Mutating a minibinder against Veg protein

The target is Veg protein from Bacillota: MGEREELIRIRSALEKSVGQKVRLTAKKGRKKAVVRHGVIEETFPSIFTVKLDNTIEQLPSSSRRVSYSYTDILTKVIEIAKC

The starting binder: EITAEAVVDLAKIIINNFRDGDITPEQARRYLGYLSELMKEFPGDENRYLYREAKDIAREFIREIREND

Predicted starting complex, target first:
Amino acid sequence: MGEREELIRIRSALEKSVGQKVRLTAKKGRKKAVVRHGVIEETFPSIFTVKLDNTIEQLPSSSRRVSYSYTDILTKVIEIAKC
Amino acid sequence: EITAEAVVDLAKIIINNFRDGDITPEQARRYLGYLSELMKEFPGDENRYLYREAKDIAREFIREIREND
Repeated sequence: MGEREELIRIRSALEKSVGQKVRLTAKKGRKKAVVRHGVIEETFPSIFTVKLDNTIEQLPSSSRRVSYSYTDILTKVIEIAKC
Repeated sequence: EITAEAVVDLAKIIINNFRDGDITPEQARRYLGYLSELMKEFPGDENRYLYREAKDIAREFIREIREND
């Protein structure tokens, strides 16, 4: 019974953090992790977006925005830290 | 405020993230499901073309994911 409540808490925290600089750590397999930095840009009911910093990485012609679900924070597929 | 245009933009972000390798096929499928649910919150005939555009984008993208499996 706590998972829905925790998702609500996660979503609420992200909504209050729009504009906050964050470090995203995304797991891409058993031992792989990718670290990104950016600013929380926008929140949707199940997904939020981050505008990535452009200081080190060159992205292809894609947008410099990434999207992740709050569930991915709950399951620790993604970790977010304020920086 | 979330608009129908923001929903279409979100669909494009998800697709770009998958194509760039930022999310897995499993994440992409789940996120497009969330997008489908989100579109239900914006009823109205004036948004009908935006709904169809986002839905067509999502359907074609799901086929792309299955072909790469």

Every structure and effect reported here comes from computational prediction, not measurement.

1. How do the binder mutations Ala6Val, Ile13Asn and Leu38Lys look for binding? Prediction: unremarkable, with binding about unchanged. In helix 1, Val6 keeps alanine's contact with target Phe44, while Asn13 leaves target Val66 but hydrogen-bonds to the target backbone at Arg65. In helix 2, Lys38 gives up leucine's hold on target Phe44 and Pro45. Gains and losses may cancel, and the starting design remains the incumbent.

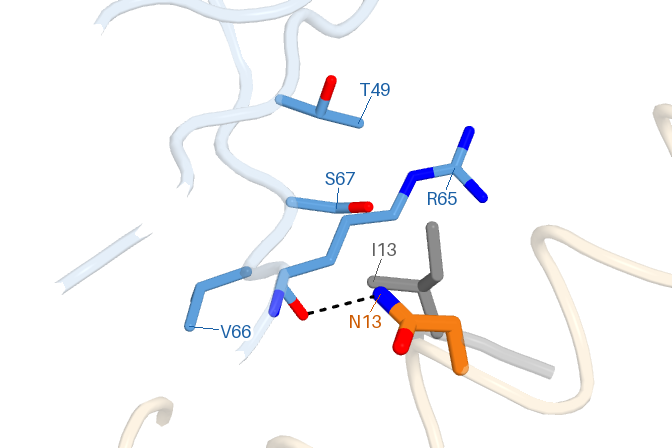
Ile13Asn near target Arg65 and Val66, with the old side chain gray, the new one orange and target residues blue. Each close-up shows one of several predicted models, with close polar atoms joined by dashes; the description keeps to bonds found in a majority of the models.

2. Is the variant with Ile14Met, Asp20Glu and Arg30Leu better, worse or tied? Prediction: roughly tied, so the incumbent stays. Met14 settles against target Ile47, which isoleucine only grazed, and Glu20 makes no lasting contact. Uncharged Leu30 loses the salt bridge to target Asp72, so that bridge appears dispensable, at least in this combination.

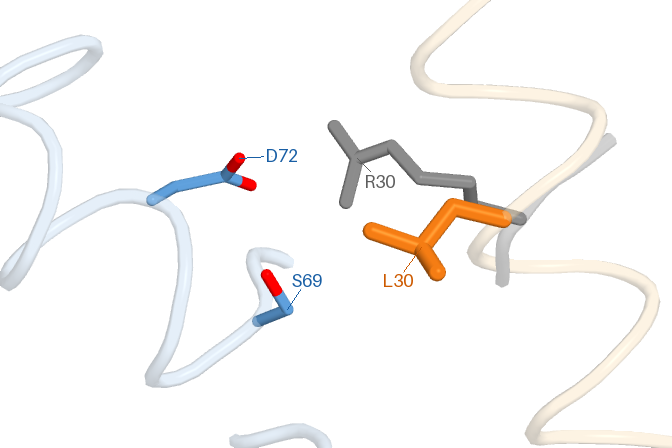
Arg30Leu beside target Ser69 and Asp72.

3. Do Arg30Tyr, Leu38Met and Glu41Asp make this a better binder? Prediction: no, a far worse one, with no reliable placement on the target. These helix 2 mutations remove the charge facing target Asp72, reshape the contact with target Phe44 and Pro45, and shorten a peripheral side chain. Round 2 tolerated losing that charge, so its loss alone is an unlikely explanation.

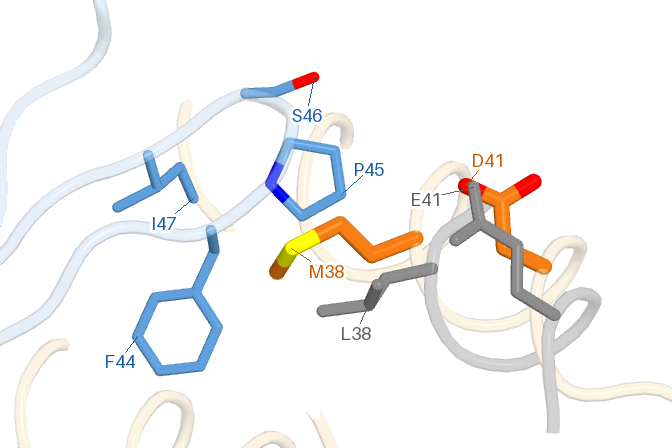
Leu38Met and Glu41Asp near target Phe44 and Pro45.

4. Is this binder improved by Ala6Gln, Phe18Val and Glu67Arg? Prediction: it appears so, and this variant becomes the incumbent. Gln6 keeps the contact with target Phe44, and its longer, polar side chain adds a hydrogen bond to target Glu42. Binder Ile2 also gains target Pro45, while binder Leu38 leaves target Phe44. Positions 18 and 67 lie off the interface, but the credit cannot be assigned to Gln6 alone.

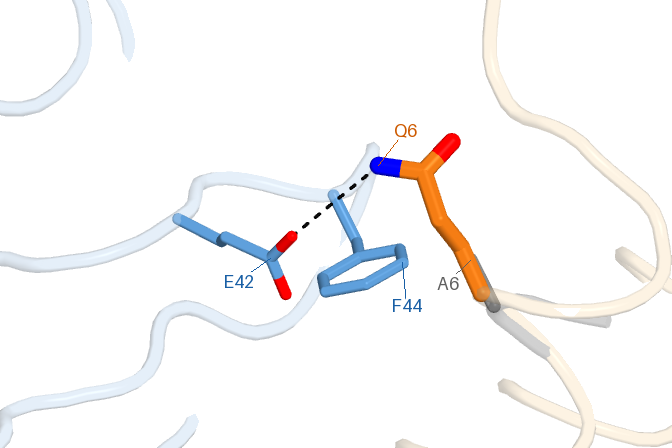
Ala6Gln beside target Glu42 and Phe44.

5. Would Ile2Thr, Ile14Leu and Tyr34Pro give the target a stronger partner than the incumbent? Prediction: no, a much weaker one. Ile2, in the opening loop, lies against target Phe44 and Pro45, whereas the smaller, polar threonine only brushes Phe44. Leu14 stays marginal. Pro34 keeps tyrosine's contacts with target Ser46 and Ile47 but loses Ser69, and, lacking a backbone NH, it may strain helix 2.

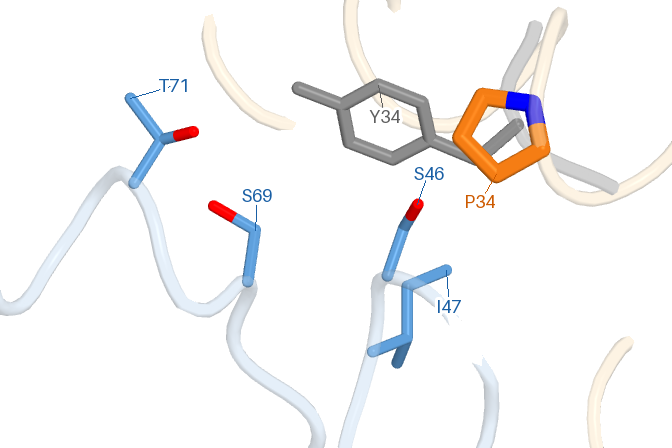
Tyr34Pro near target Ser46, Ile47 and Ser69.

6. Is the binder worse than the incumbent after Tyr31Phe, Tyr34Ala and Ser36Gln? Prediction: yes, far worse, and its position becomes uncertain. Tyr31 rests on target Ile47, Tyr68 and Ser69, and hydrogen-bonds to the target's Ser69 backbone and Asp72. Phenylalanine keeps the ring but lacks the hydroxyl, while Ala34 removes the neighboring ring altogether. Position 36 has no steady contact, making the tyrosines the likelier causes.

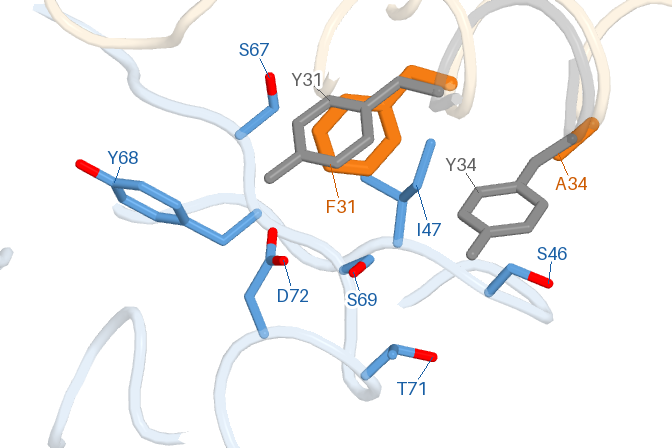
Tyr31Phe and Tyr34Ala, overlaid on the incumbent's pose, near target Ile47, Ser69 and Asp72.

7. How do Gln6Leu, Leu10Lys and Tyr34His look for binding? Prediction: very poor; binding deteriorates sharply and no dependable complex emerges. Leu6 cannot make glutamine's hydrogen bond to target Glu42, and His34 offers target Ser46 and Ile47 a smaller ring. Lys10 puts a charge where leucine meets target Phe44 and Ile47, plausibly a costly match for such a hydrophobic surface.

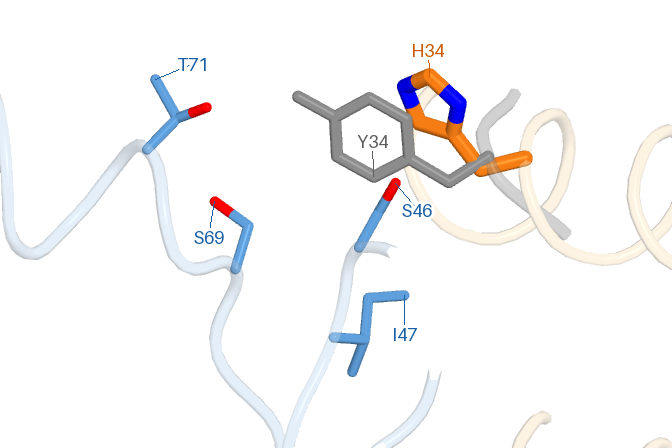
Tyr34His, overlaid on the incumbent's pose, near target Ser46 and Ile47.

8. Better, worse or tie: which tag fits Gly21Ala, Gln27Glu and Arg30Lys? Prediction: worse, by a wide margin, with no trustworthy pose. The backbone of loop residue Gly21 hydrogen-bonds to target Lys28, and alanine may not suit that turn. Glu27 brings a negative charge near target Asp72, which could repel it. Lys30 keeps the positive charge facing Asp72, but with shorter reach.

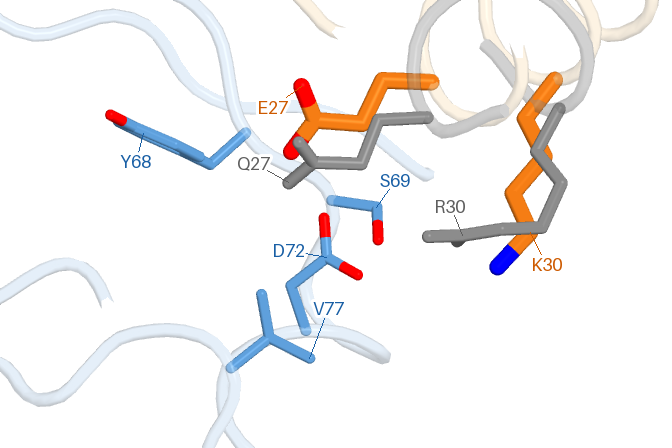
Arg30Lys and Gln27Glu, overlaid on the incumbent's pose, near target Tyr68 and Asp72.

9. Do Ile2Leu, Gln6Asn and Ile13Asp make a better binder? Prediction: no, a worse one. Leu2 preserves the contacts with target Phe44 and Pro45, but the shorter Asn6 holds neither target Glu42 nor Phe44. Asp13 trades nonpolar contact with target Arg65 and Val66 for a salt bridge to Arg65. Binder Asp9 loses its own bridge to that arginine, so the new one may add little.

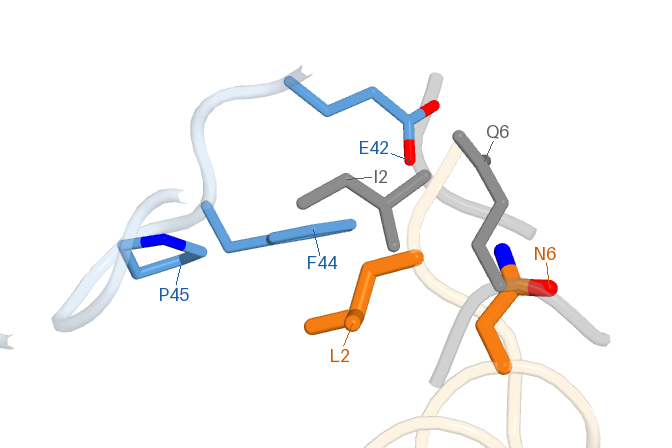
Ile2Leu and Gln6Asn near target Glu42, Phe44 and Pro45.

10. Is the binder improved by Ile13Tyr, Asn17Met and Arg30Asn? Prediction: it appears not; binding worsens greatly and the docking is unresolved. In helix 1, Asn17 hydrogen-bonds to the target backbone at Arg65 and Ser67, a pairing with the strand that methionine cannot reproduce. Tyr13 adds bulk beside target Arg65 and Val66, and Asn30 cannot form the salt bridge to target Asp72.

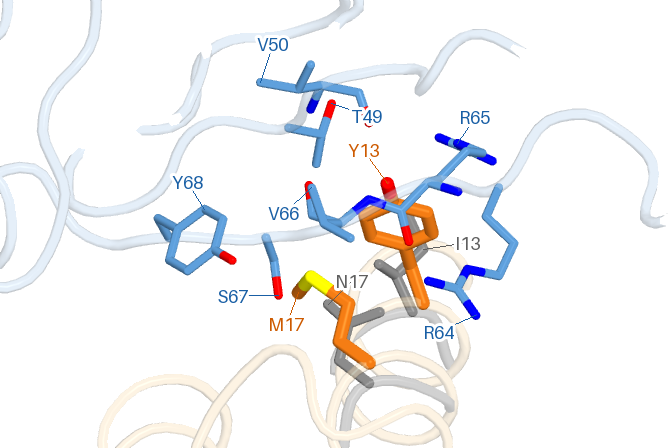
Asn17Met and Ile13Tyr, overlaid on the incumbent's pose, along target Arg65, Val66 and Ser67.

11. Would Asn17Thr, Asp20Gln and Asp22Tyr give the target a stronger partner? Prediction: no, a far weaker one that finds no convincing position. Threonine is polar but lacks the amide with which Asn17 grips the target strand. Tyr22 removes the loop's negative charge, which pairs with target Arg36 and Arg64. Asp20 only skims target Arg64, so its replacement probably matters less.

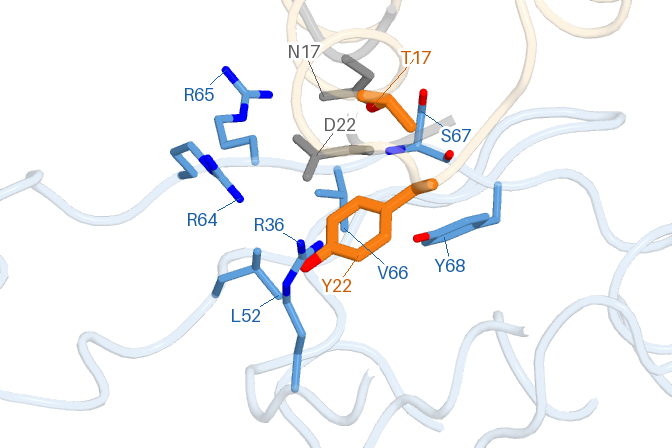
Asp22Tyr and Asn17Thr, overlaid on the incumbent's pose, near target Arg36, Arg64 and Ser67.

12. Is the binder worse after Ile14Met, Asn17His and Asp20His? Prediction: yes, much worse, and it cannot be placed with confidence. Round 2 tolerated Met14 and a change at the peripheral position 20, which casts suspicion on His17. Histidine can hydrogen-bond, but its ring may not fit the target backbone at Arg65 and Ser67 as asparagine does.

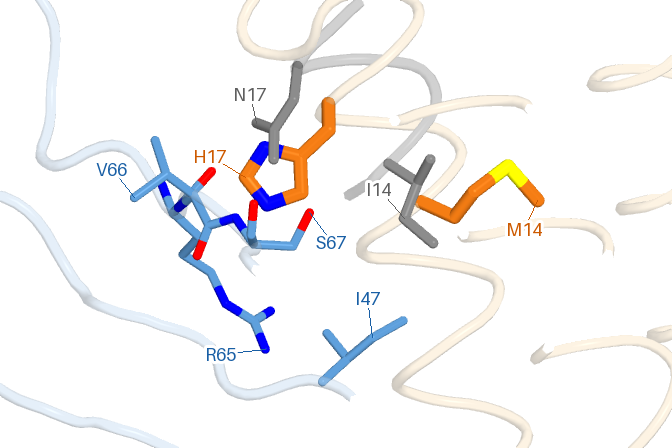
Asn17His and Ile14Met, overlaid on the incumbent's pose, near target Ile47, Arg65 and Ser67.

13. How do Ile2Gln, Ile14Thr and Asn17Asp look for binding? Prediction: very poor, with a steep decline and no settled pose. Aspartate matches asparagine's shape but cannot donate a hydrogen bond to the target's backbone carbonyls. Gln2 and Thr14 also put polar groups where isoleucines meet target Phe44 and skim target Ile47, respectively, so the blame may be shared.

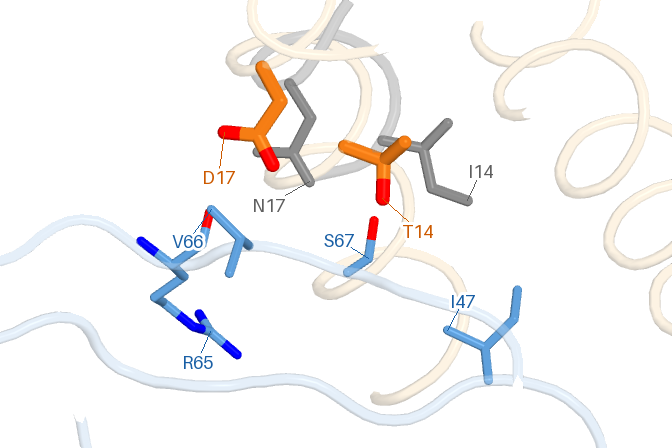
Asn17Asp and Ile14Thr, overlaid on the incumbent's pose, near target Ile47, Arg65 and Ser67.

14. Is the variant with Gly44His, Glu53Arg and Asp69Gln better, worse or tied? Prediction: better, and it becomes the incumbent. Binder positions 44 and 69 lie in loops and 53 in helix 3, and none steadily touches the target before or after. The mutations make the binder's net charge more positive, but the contacts do not explain the gain.

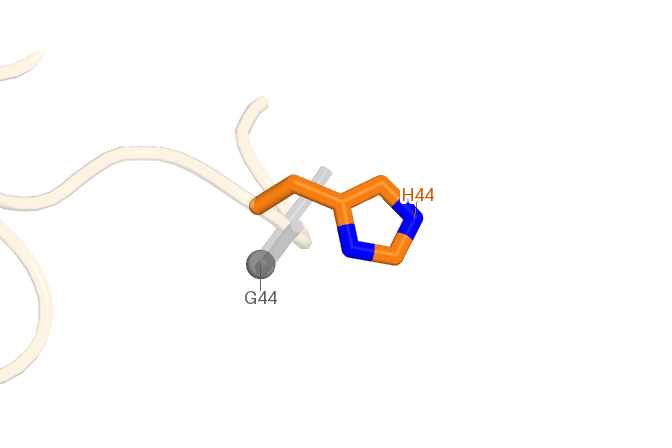
Gly44His, with no target residue close enough to draw.

15. Do Ile2Thr, Lys12Arg and Ile14Leu make a better binder? Prediction: no, a far worse one. Thr2 keeps target Phe44 but loses Pro45, Leu14 no longer brushes target Ile47, and Arg12, like lysine, stays off the interface. Ile2Thr and Ile14Leu also appear in round 5, suggesting that one or both are costly even without a proline at 34.

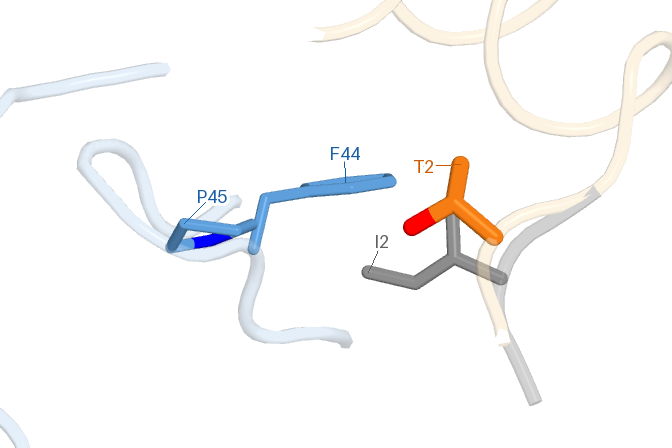
Ile2Thr beside target Phe44 and Pro45.

16. Is the binder improved by Lys12Arg, Tyr34Pro and Glu46Pro? Prediction: it appears not; binding worsens markedly and no credible arrangement is found. Only position 34 contacts the target, and proline removes its ring from target Ser46 and Ile47. New prolines in both helix 2 and helix 3 could also disturb the binder's fold.

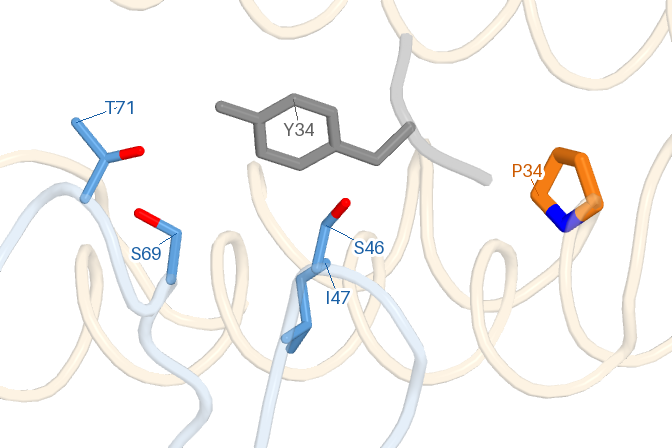
Tyr34Pro, overlaid on the incumbent's pose, near target Ser46 and Ile47.

17. Would Ile14Leu, Tyr34Pro and Asn68Asp give the target a stronger partner? Prediction: no, a much weaker one, of uncertain placement. Position 68 is away from the interface, and Ile14 only grazes target Ile47 and Ser67. Losing tyrosine's contact with target Ser46 and Ile47 is a plausible cause, although Leu14 also recurs in poorly performing variants.

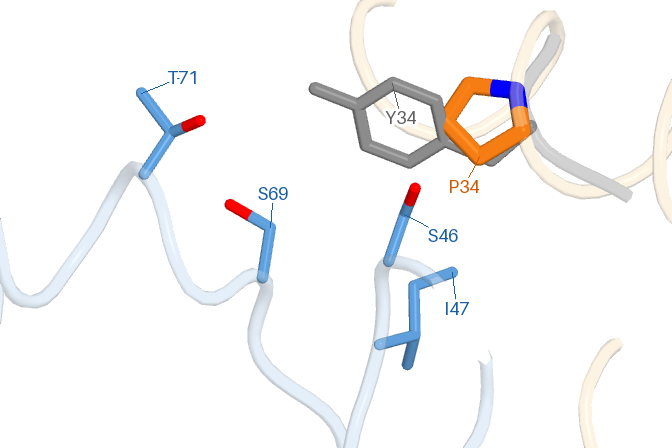
Tyr34Pro near target Ser46, Ile47 and Ser69.

18. Is the binder worse after Leu10Val, Asp20Glu and Arg30Tyr? Prediction: yes, far worse, with no reliable pose. Valine is hydrophobic but may be too short to cover target Phe44 and Ile47 as leucine does. Tyr30 replaces an arginine that bonds to target Ser69 and Asp72. Glu20 is tolerated in round 2, which points toward the other two mutations.

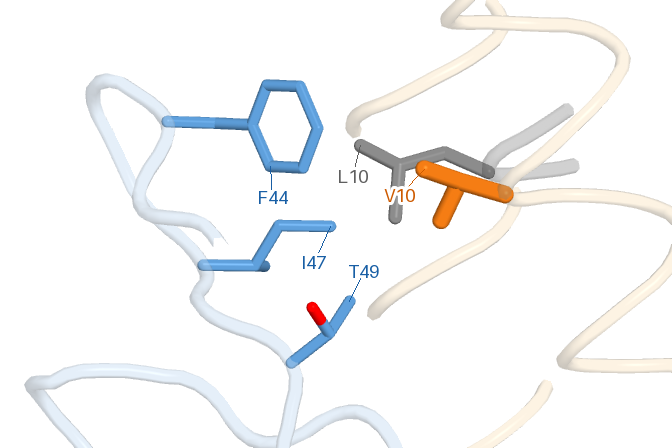
Leu10Val facing target Phe44, Ile47 and Thr49.

19. How do Tyr31Val, Tyr34Ser and Leu38Met look for binding? Prediction: very poor; binding deteriorates substantially. Val31 still touches target Ile47, Tyr68 and Ser69 but loses the hydrogen bonds to Ser69 and Asp72. Ser34 keeps target Ile47 but loses Ser46. Met38 adds target Ile47 to its Pro45 contact, apparently too little to make up for the missing tyrosines.

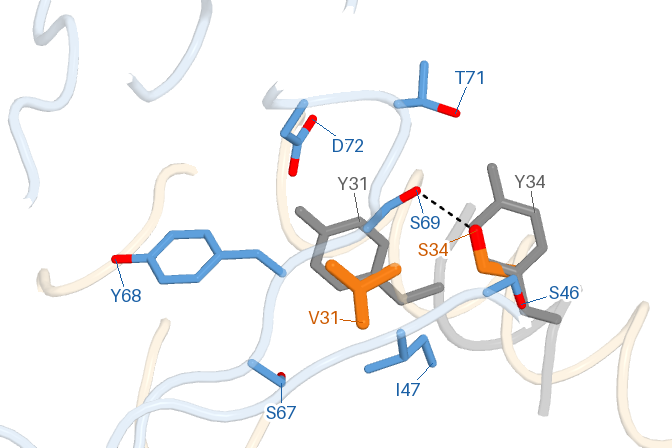
Tyr31Val and Tyr34Ser near target Ile47, Ser69 and Asp72.

The best design is the round 14 incumbent, predicted to bind far better than the start. It carries Ala6Gln, Phe18Val and Glu67Arg, together with Gly44His, Glu53Arg and Asp69Gln.

Its sequence: EITAEQVVDLAKIIINNVRDGDITPEQARRYLGYLSELMKEFPHDENRYLYRRAKDIAREFIREIRRNQ

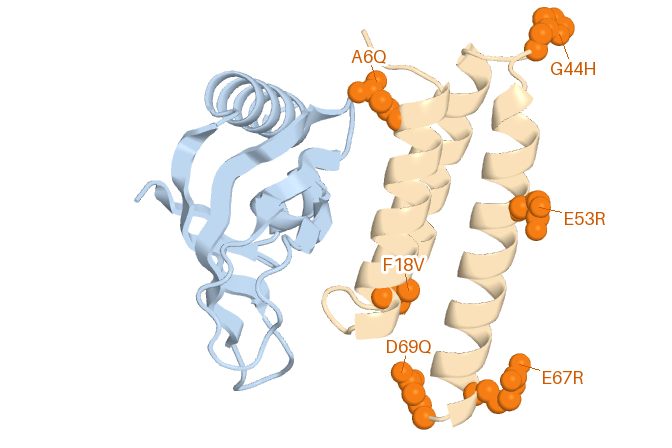
The final complex, with the target pale blue, the binder pale orange and side chains that differ from the start as orange spheres.

Every round changes several residues, so preferences at single positions are inferences. The predictions favor covering target Phe44, Pro45 and Ile47 with sizable hydrophobic side chains, as binder Ile2 and Leu10 do, with Tyr34 alongside. Gln6 suits the edge of this patch, though its hydrogen bond to target Glu42 is absent from the final model.

They also favor an amide at binder position 17 to pair with the target backbone at Arg65 and Ser67, and tyrosine at 31 to combine ring contact with hydrogen bonds to target Ser69 and Asp72. Binder Asp9 and Asp22 complement the target's arginines, and Gly21 meets target Lys28 through its backbone. Binder Arg30 suits target Asp72, though leucine is tolerated there in one combination, as are Asn13, Met14 and Lys38.

The predictions argue against polar or smaller residues at binder positions 2 and 10, prolines within the helices, and replacing Asn17, Tyr31 or Tyr34.